# Editing a minibinder against a steroid delta-isomerase

The starting design is a helical minibinder of 67 residues, and it has no reliable predicted placement on its target, a steroid delta-isomerase from Sphingomonas.

Target: MPNPEKMIAAVHAYIAAFDAGDPDAVAALYAENATCEDPIGTPQHHGREAIRAFYTESMKTGAKLKLEGPIRVAGDYAVFPFSVNLHYEGSDKRIDVIDTFKFDDNDHVIEMKAYWGQINMHGF

Starting design: SVEEERKELREELRILLIMLNVEMAEEADKTEDDSPERLREILEEVKEYIRNGEQLTMEELKEIIAR

Backbone model:
């Protein structure tokens, strides 16, 4: 069973690693055979290496993440609201997102889904 | 300079497409030879989808770029 305190720590580590522009640190949170679906409804990235490549590309935007409310933990899942923020073209851009992290028995993320759509994009 | 302007506009397009969907960023490669004027048209059309809260599909993006 994944440990709730480790699950919460992983969410904070995820945000910190993304803000540091460190795709290796983000990928290390995932299991070898994990999936990442971001946003929901688009093709999944399968495996840690594909996930690393996804974050390498998304980090090129210079975006920063901010936790917007409490992290919910239930069963094997951590669910949390956050915002994606960047300053570009003289104005602030923002996406409001909810992620779900499902953890395996080794406290690695085995499944990630990011819930947002174009209506959640602001300032673009 | 025209070349600096093209570079800035292509970077803006790439960033915008990554923010929408990382897979869409590959379509920016098809704009390598586009003029600044054409790039502005593409950018404005994509931004209009966002402003209206509309989901841009890959097919629609390809049509915008191919015009």
């Amino acid at each position: 069973m994944p440990n709730p305190e480790k699950m919460i720590a992983a969410v904070h580590a995820y945000i910190a690693a993304f803000d540091a522009g460190d795709p290796d640190a983000v990928a290390a949170l995932y299991a070898e055979n994990a999936t990442c679906e971001d946003p929901i409804g688009t093709p999944q990235h399968h495996g840690r290496e594909a996930i690393r490549a996804f974050y390498t590309e998304s980090m090129k935007t210079g975006a920063k993440l901010k936790l917007e409310g409490p992290i919910r933990v239930a069963g094997d899942y951590a669910v949390f609201p956050f915002s994606v923020n960047l300053h570009y073209e003289g104005s602030d851009k923002r996406i409001d997102v909810i992620d779900t992290f499902k953890f395996d028995d080794n406290d690695h993320v085995i499944e990630m889904k990011a819930y947002w759509g174009q209506i959640n994009m602001h300032g673009f | 300079s025209v070349e600096e302007e093209r570079k800035e506009l292509r970077e803006e397009l790439r960033i915008l497409l990554i923010m929408l969907n990382v897979e869409m960023a590959e379509e920016a490669d098809k704009t390598e030879d586009d003029s600044p004027e054409r790039l502005r048209e593409i950018l404005e059309e994509v931004k209009e989808y966002i402003r209206n809260g509309e989901q841009l599909t890959m097919e629609e993006l390809k049509e915008i770029i191919a015009r």

All structures and outcomes here are computed, and however plausible, none has been checked by experiment. Each step edits the binder's running best and is compared with it.

## V22P/Q55R

V22 lies in binder helix 2 and Q55 in a loop, and neither has contacts that can be trusted. What follows from V22P/Q55R?

The pair brings a predicted gain and becomes the running best. The binder now settles into place, with P22 against target F54 and E57, and R55 hydrogen bonding to the backbone of target I40. A rigid ring and a long hydrogen-bond donor may provide two anchors, though their shares cannot be separated.

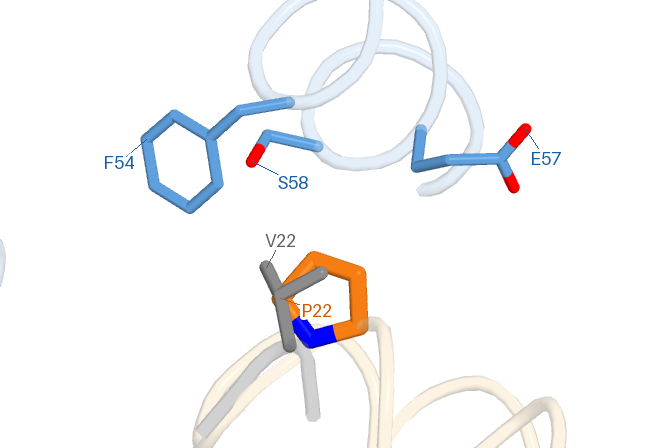
V22P beside target F54, E57 and S58, with the old side chain gray, the new one orange and target residues blue. Dashes in these pictures mark polar contacts in a single prediction; the text counts only contacts that most of the models share.

## P22H/R55S

P22 rests on target F54 and E57, while R55 bonds to the target's I40 backbone. How does P22H/R55S fare?

It is computed to be unfavorable, and the placement becomes uncertain. Histidine is bulkier and more polar than proline, and serine has little of arginine's reach, so either edit could be responsible.

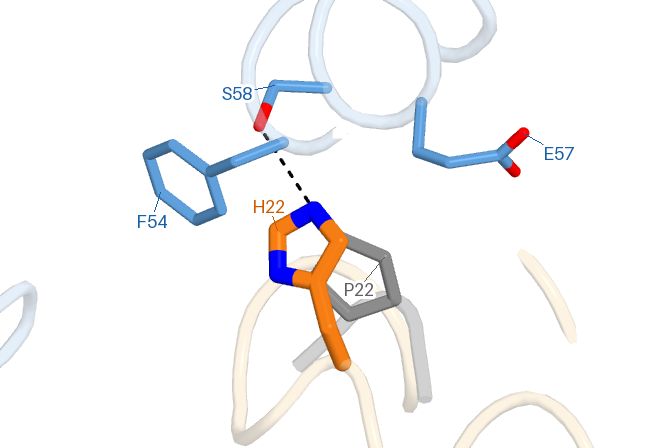
P22H with target F54, E57 and S58.

## L20M/R55S

L20, in helix 1, lies against target Q118 and M121, and R55 holds its bond to target I40. What does L20M/R55S do?

The result is a large predicted loss, with no dependable pose. Flexible methionine may fit less snugly than branched leucine, but R55S is also present, so the cost cannot be assigned to L20M.

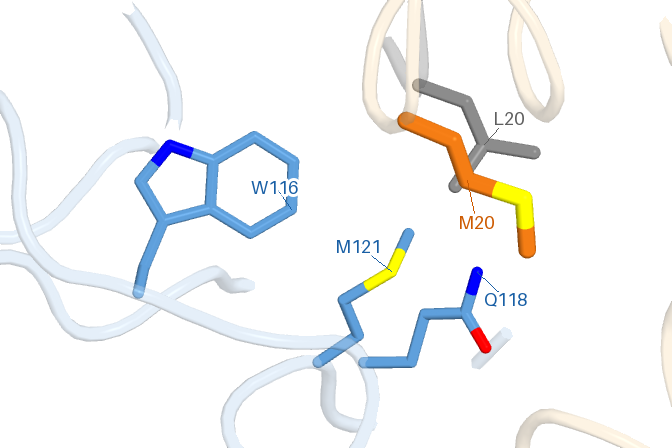
L20M with target W116, Q118 and M121.

## I50Y

In helix 3, I50 meets target M121 and F124. What is the effect of I50Y?

This edit is expected to reduce affinity sharply, and the binder no longer docks convincingly. The nonpolar patch probably suits a compact aliphatic side chain better than a large aromatic ring.

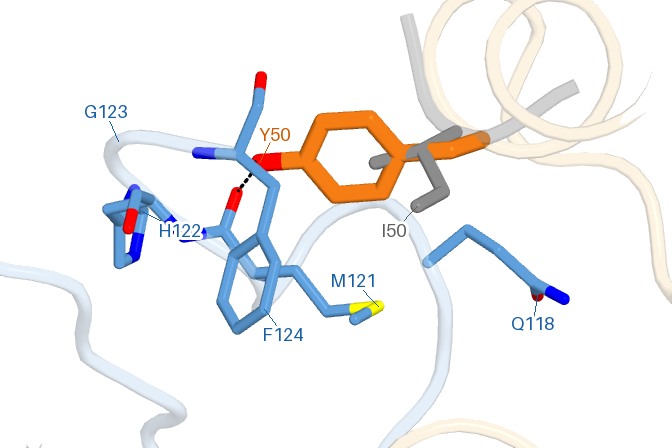
I50Y near target Q118, M121 and F124.

## I18S

I18 extends from helix 1 onto target S58 and T61. How does the design respond to I18S?

A loss is predicted, and the pose is no longer secure. Although both target residues carry hydroxyls, what seems to count is covering their helix with nonpolar bulk, which serine lacks.

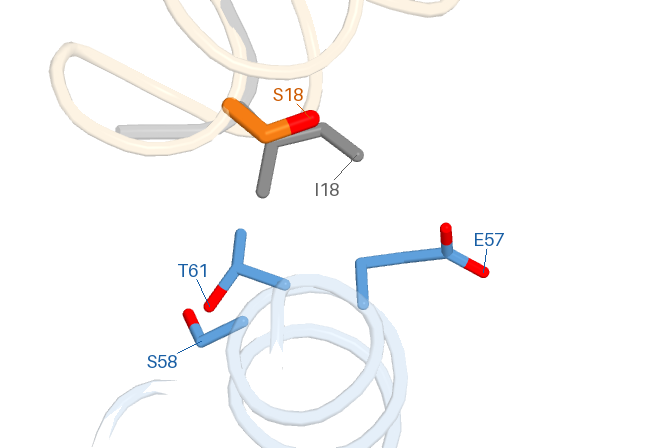
I18S with target E57, S58 and T61.

## R55V

The loop residue R55 donates a hydrogen bond to the backbone of target I40. What happens with R55V alone?

It is computed to be strongly unfavorable, leaving the placement unresolved. Valine's short side chain cannot donate a hydrogen bond. Together with the two R55S variants, this suggests that arginine's reach to the target loop matters.

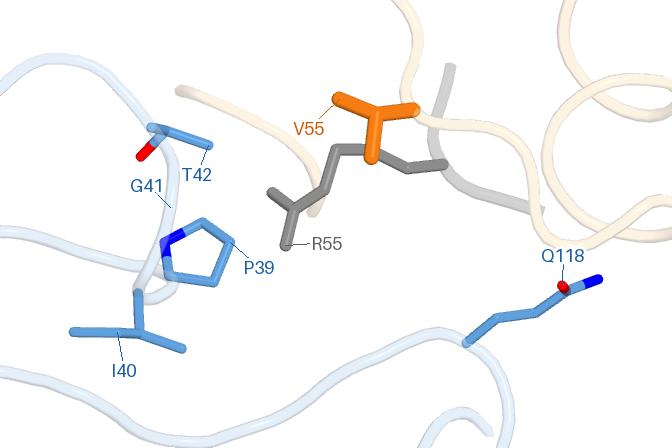
R55V beside target P39, I40, G41, T42 and Q118.

## L56E

L56, in the same binder loop, only grazes target Q118. Where does L56E leave the design?

Affinity is expected to fall, and no clear pose remains. So light a contact does not explain this; perhaps leucine supports the loop that presents R55.

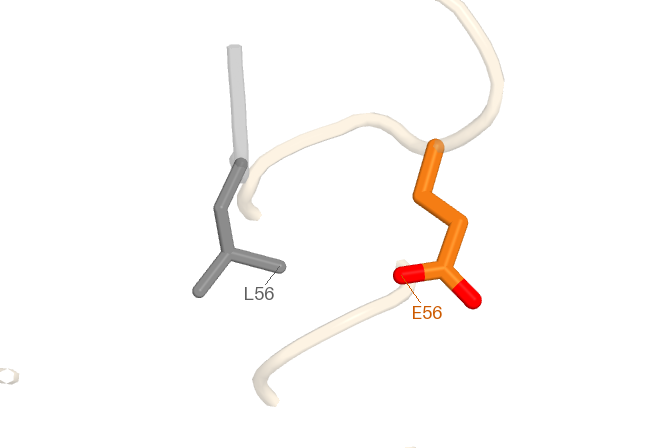
L56E laid onto the earlier design's pose, with no target residue close enough to draw.

## E12R

E12, in helix 1, makes a backbone hydrogen bond to target Y88 and lies against Y88 and E89, close to the latter's negative charge. What does E12R change?

It yields a large predicted gain and becomes the running best. R12 keeps those contacts and forms a salt bridge with target E89, so replacing repulsion with attraction is the likely reason. Elsewhere, binder K47 also pairs with E89, binder L16 reaches target Y88, and binder R14 no longer sits near the like charge of target K60.

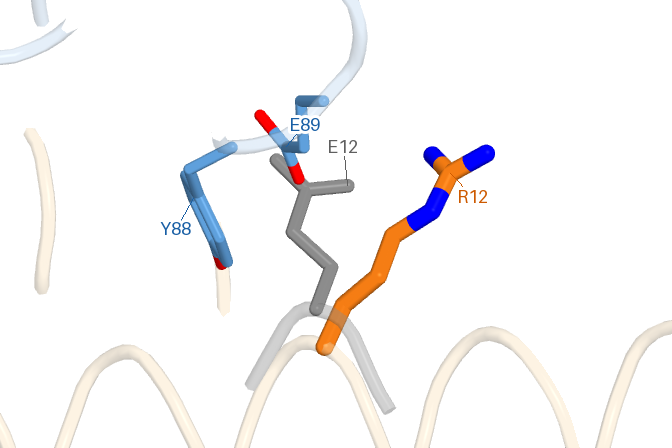
E12R with target Y88 and E89.

## R12N

R12 touches target Y88 and E89, with a backbone hydrogen bond to one and a salt bridge to the other. How does R12N compare?

The neutral amide is computed to be unfavorable. N12 retains the backbone bond and packing but has no salt bridge. Binder R14 again approaches target K60, and binder I50 leaves target F124. Positive charge therefore seems to add something beyond removing the original repulsion.

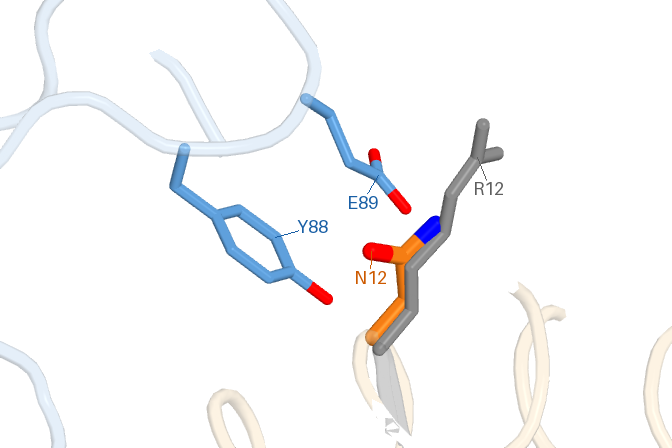
R12N with target Y88 and E89.

## P22Q/Y49F

P22 now sits on target F54, while Y49 in helix 3 just brushes target Q118. What comes of P22Q/Y49F?

Together they give a predicted loss. Q22 touches target F54 and E57 and hydrogen bonds to S58 and the F54 backbone, while F49 remains marginal. Binder R14 gains a salt bridge with target E57, but R55 loses a bond it had been making to the target's G41 backbone. The added polar contacts may not repay that loss or the removal of proline's rigidity, and Y49F could also contribute.

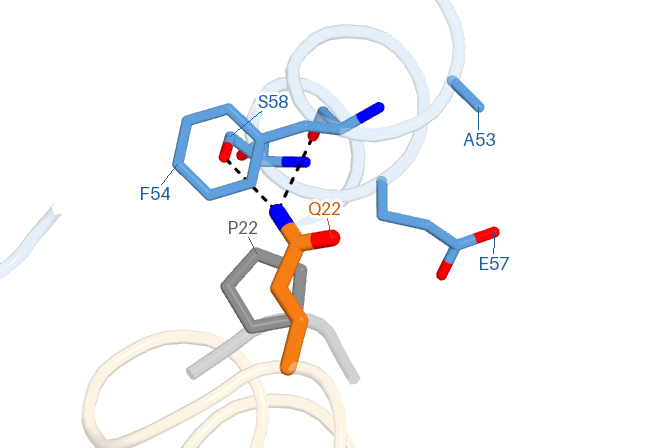
P22Q with target A53, F54, E57 and S58.

## I15Q/L16I

In helix 1, I15 contacts target T61 and Y88, and L16 contacts target Y88 and F124. What is predicted for I15Q/L16I?

The pair is expected to reduce affinity greatly, and the docking becomes unreliable. Glutamine puts a polar group into nonpolar packing, while isoleucine moves a branch closer to the backbone. Either might spoil the fit around target Y88.

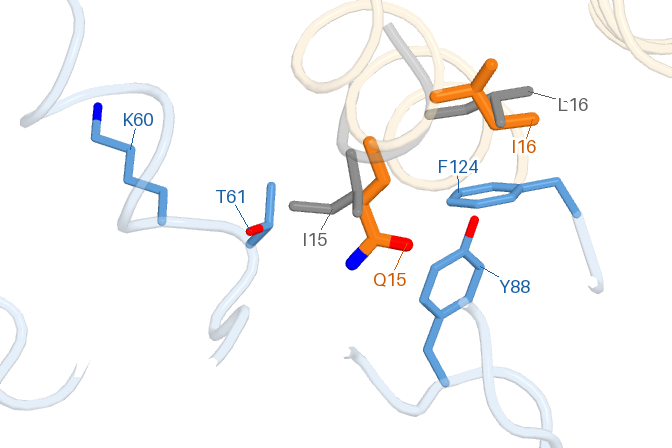
I15Q/L16I with target K60, T61, Y88 and F124.

## L16F/I50F

Binder L16 and I50 share target F124, with L16 also touching Y88 and I50 touching M121. How does L16F/I50F turn out?

A large loss is predicted, without a trustworthy pose. Two added rings may crowd the space around target F124. This agrees with I50Y, although neither edit is isolated here.

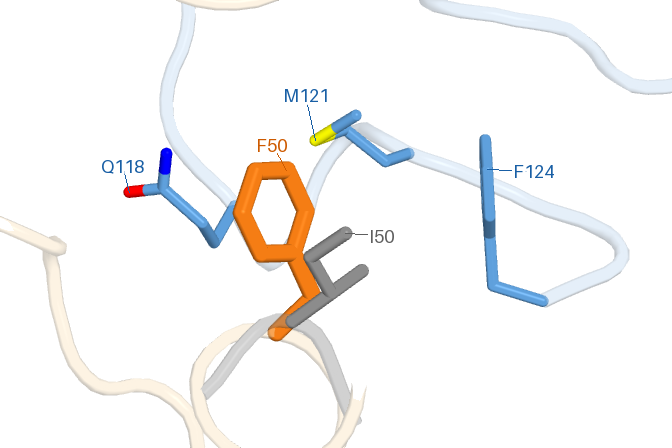
I50F laid onto the earlier design's pose, with target Q118, M121 and F124.

## M19I/E60A

M19 reaches from helix 1 to target L86, Y88 and F124, whereas E60 in helix 4 has no lasting target contact. What does M19I/E60A do?

Predicted affinity is essentially unchanged, and the running best stays. I19 keeps target L86 and F124 and trades Y88 for T61, while A60 makes no steady contact either. Binder R12 stops packing against target Y88, and binder I15 leaves target T61. The site may accept another aliphatic shape, unless the two edits offset each other.

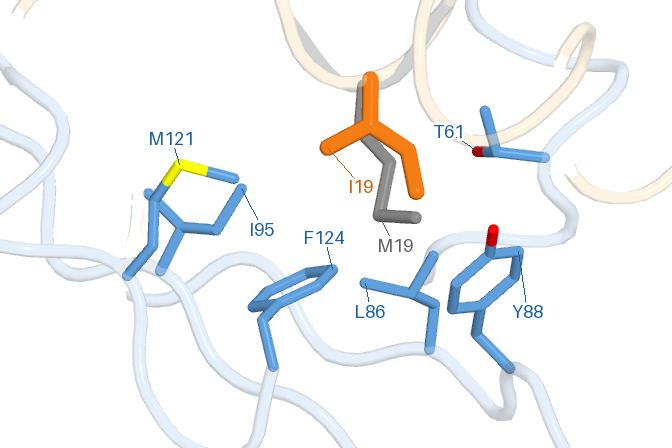
M19I among target T61, L86, Y88, I95, M121 and F124.

## E23Y/E54D

Binder E23, in helix 2, lies against target H45, and binder E54, in a loop, skims target Q118. What follows from E23Y/E54D?

The combination is computed to be strongly unfavorable. Y23 touches and hydrogen bonds to target H45, D54 still skims Q118, and binder R51 gains contact with target F124. These contacts do not account for the loss, which could come from either edit.

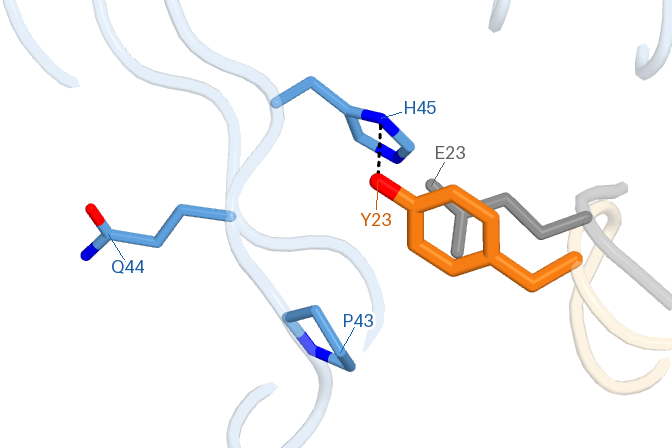
E23Y with target P43, Q44 and H45.

## E23D

Binder E23 rests against target H45. What is the effect of E23D, which keeps the charge and removes one methylene?

It is expected to enhance affinity and becomes the running best. D23 hardly touches target H45, so no new contact explains the gain. A shorter side chain may simply be easier to accommodate at this edge.

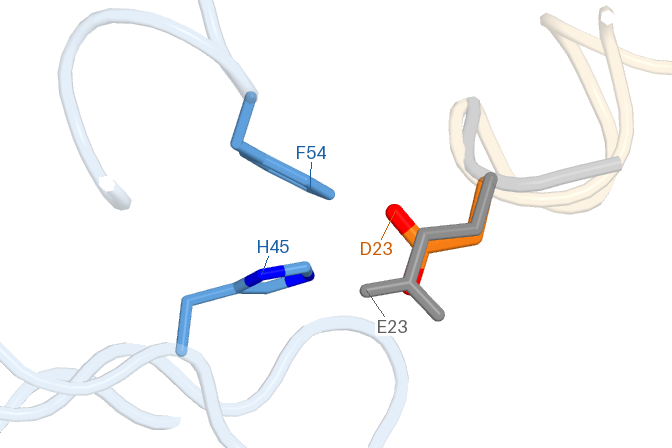
E23D with target H45 and F54.

## M19I/L20Y

Binder M19 meets target L86, Y88 and F124, and its neighbor L20 meets target Q118 and M121. How does M19I/L20Y fare?

The outcome is a predicted loss. I19 keeps L86 and F124 but gives up Y88, and Y20 keeps only Q118. Binder R12 regains a salt bridge to target E89 that the running best lacks, while R55 loses its bond to the target's G41 backbone. Thinner nonpolar packing is a plausible cause.

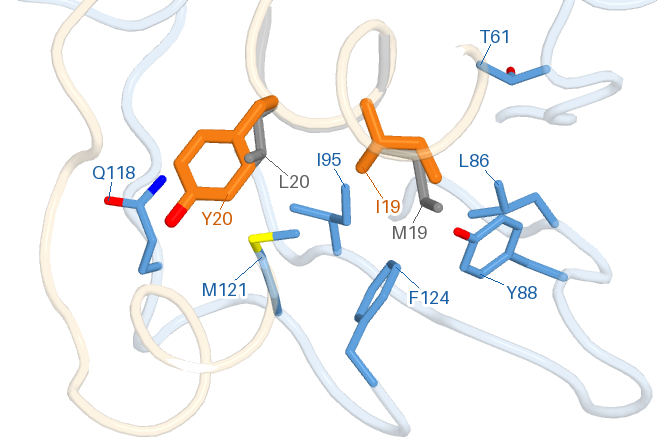
M19I/L20Y with target T61, L86, Y88, I95, Q118, M121 and F124.

## L20Y

L20 lies against target Q118 and M121. What does L20Y do with binder M19 left in place?

On its own it is expected to reduce affinity substantially. Y20 again touches Q118 but not M121, suggesting that the ring cannot reproduce leucine's fit. L20Y could thus account for the preceding loss, though the contacts do not show why that loss was milder with M19I.

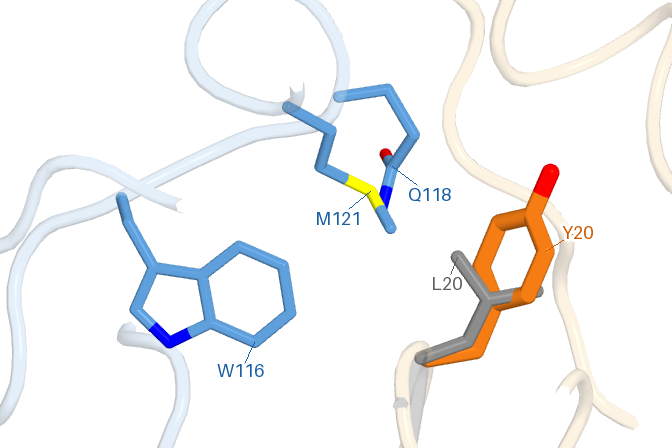
L20Y with target W116, Q118 and M121.

## The resulting design

The best design overall carries E12R/V22P/E23D/Q55R. It shows a large predicted gain over the start and has a confidently modelled interface.

Final design: SVEEERKELRERLRILLIMLNPDMAEEADKTEDDSPERLREILEEVKEYIRNGERLTMEELKEIIAR

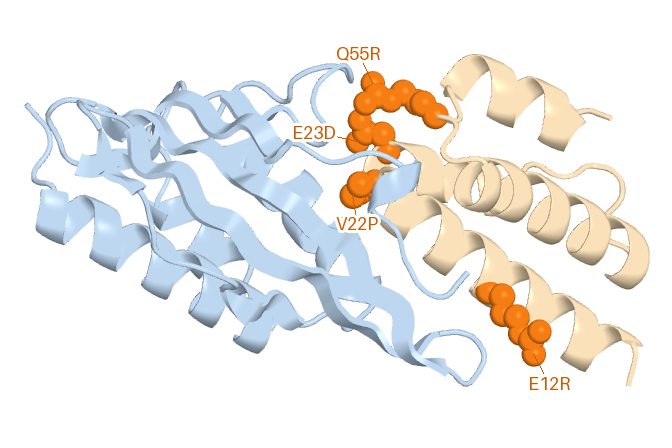
The whole final complex, with the target pale blue, the binder pale orange and the side chains that differ from the start as orange spheres.

## What this target wants from a binder

The predictions favor an aliphatic face on binder helix 1. I15, L16 and M19 gather around target Y88 and between them reach T61, L86 and F124. I18 covers target E57, S58 and T61, L20 meets Q118 and M121, and I50 from helix 3 adds packing on M121 and F124. Position 19 appears to tolerate isoleucine, though it was never changed alone.

Around this core, the predictions favor positive charge near target E89. Arginine is the best residue tried at binder position 12, although its salt bridge comes and goes, and binder K47 supplies that bridge in the final design. Binder R55 suits the target loop, bonding to the I40 and G41 backbone while its own backbone bonds to Q118. Proline at binder position 22 fits against target F54, E57 and S58, with support only from paired edits, and a short aspartate is preferred at 23.

The predictions disfavor aromatic rings at binder positions 20 and 50, serine at 18, acids at 12 and 56, and short replacements for R55. Paired edits also warn against disturbing I15 and L16. Extra hydrogen bonds are no guarantee of a predicted gain, since the variants that added them at 22 and 23 both lost ground.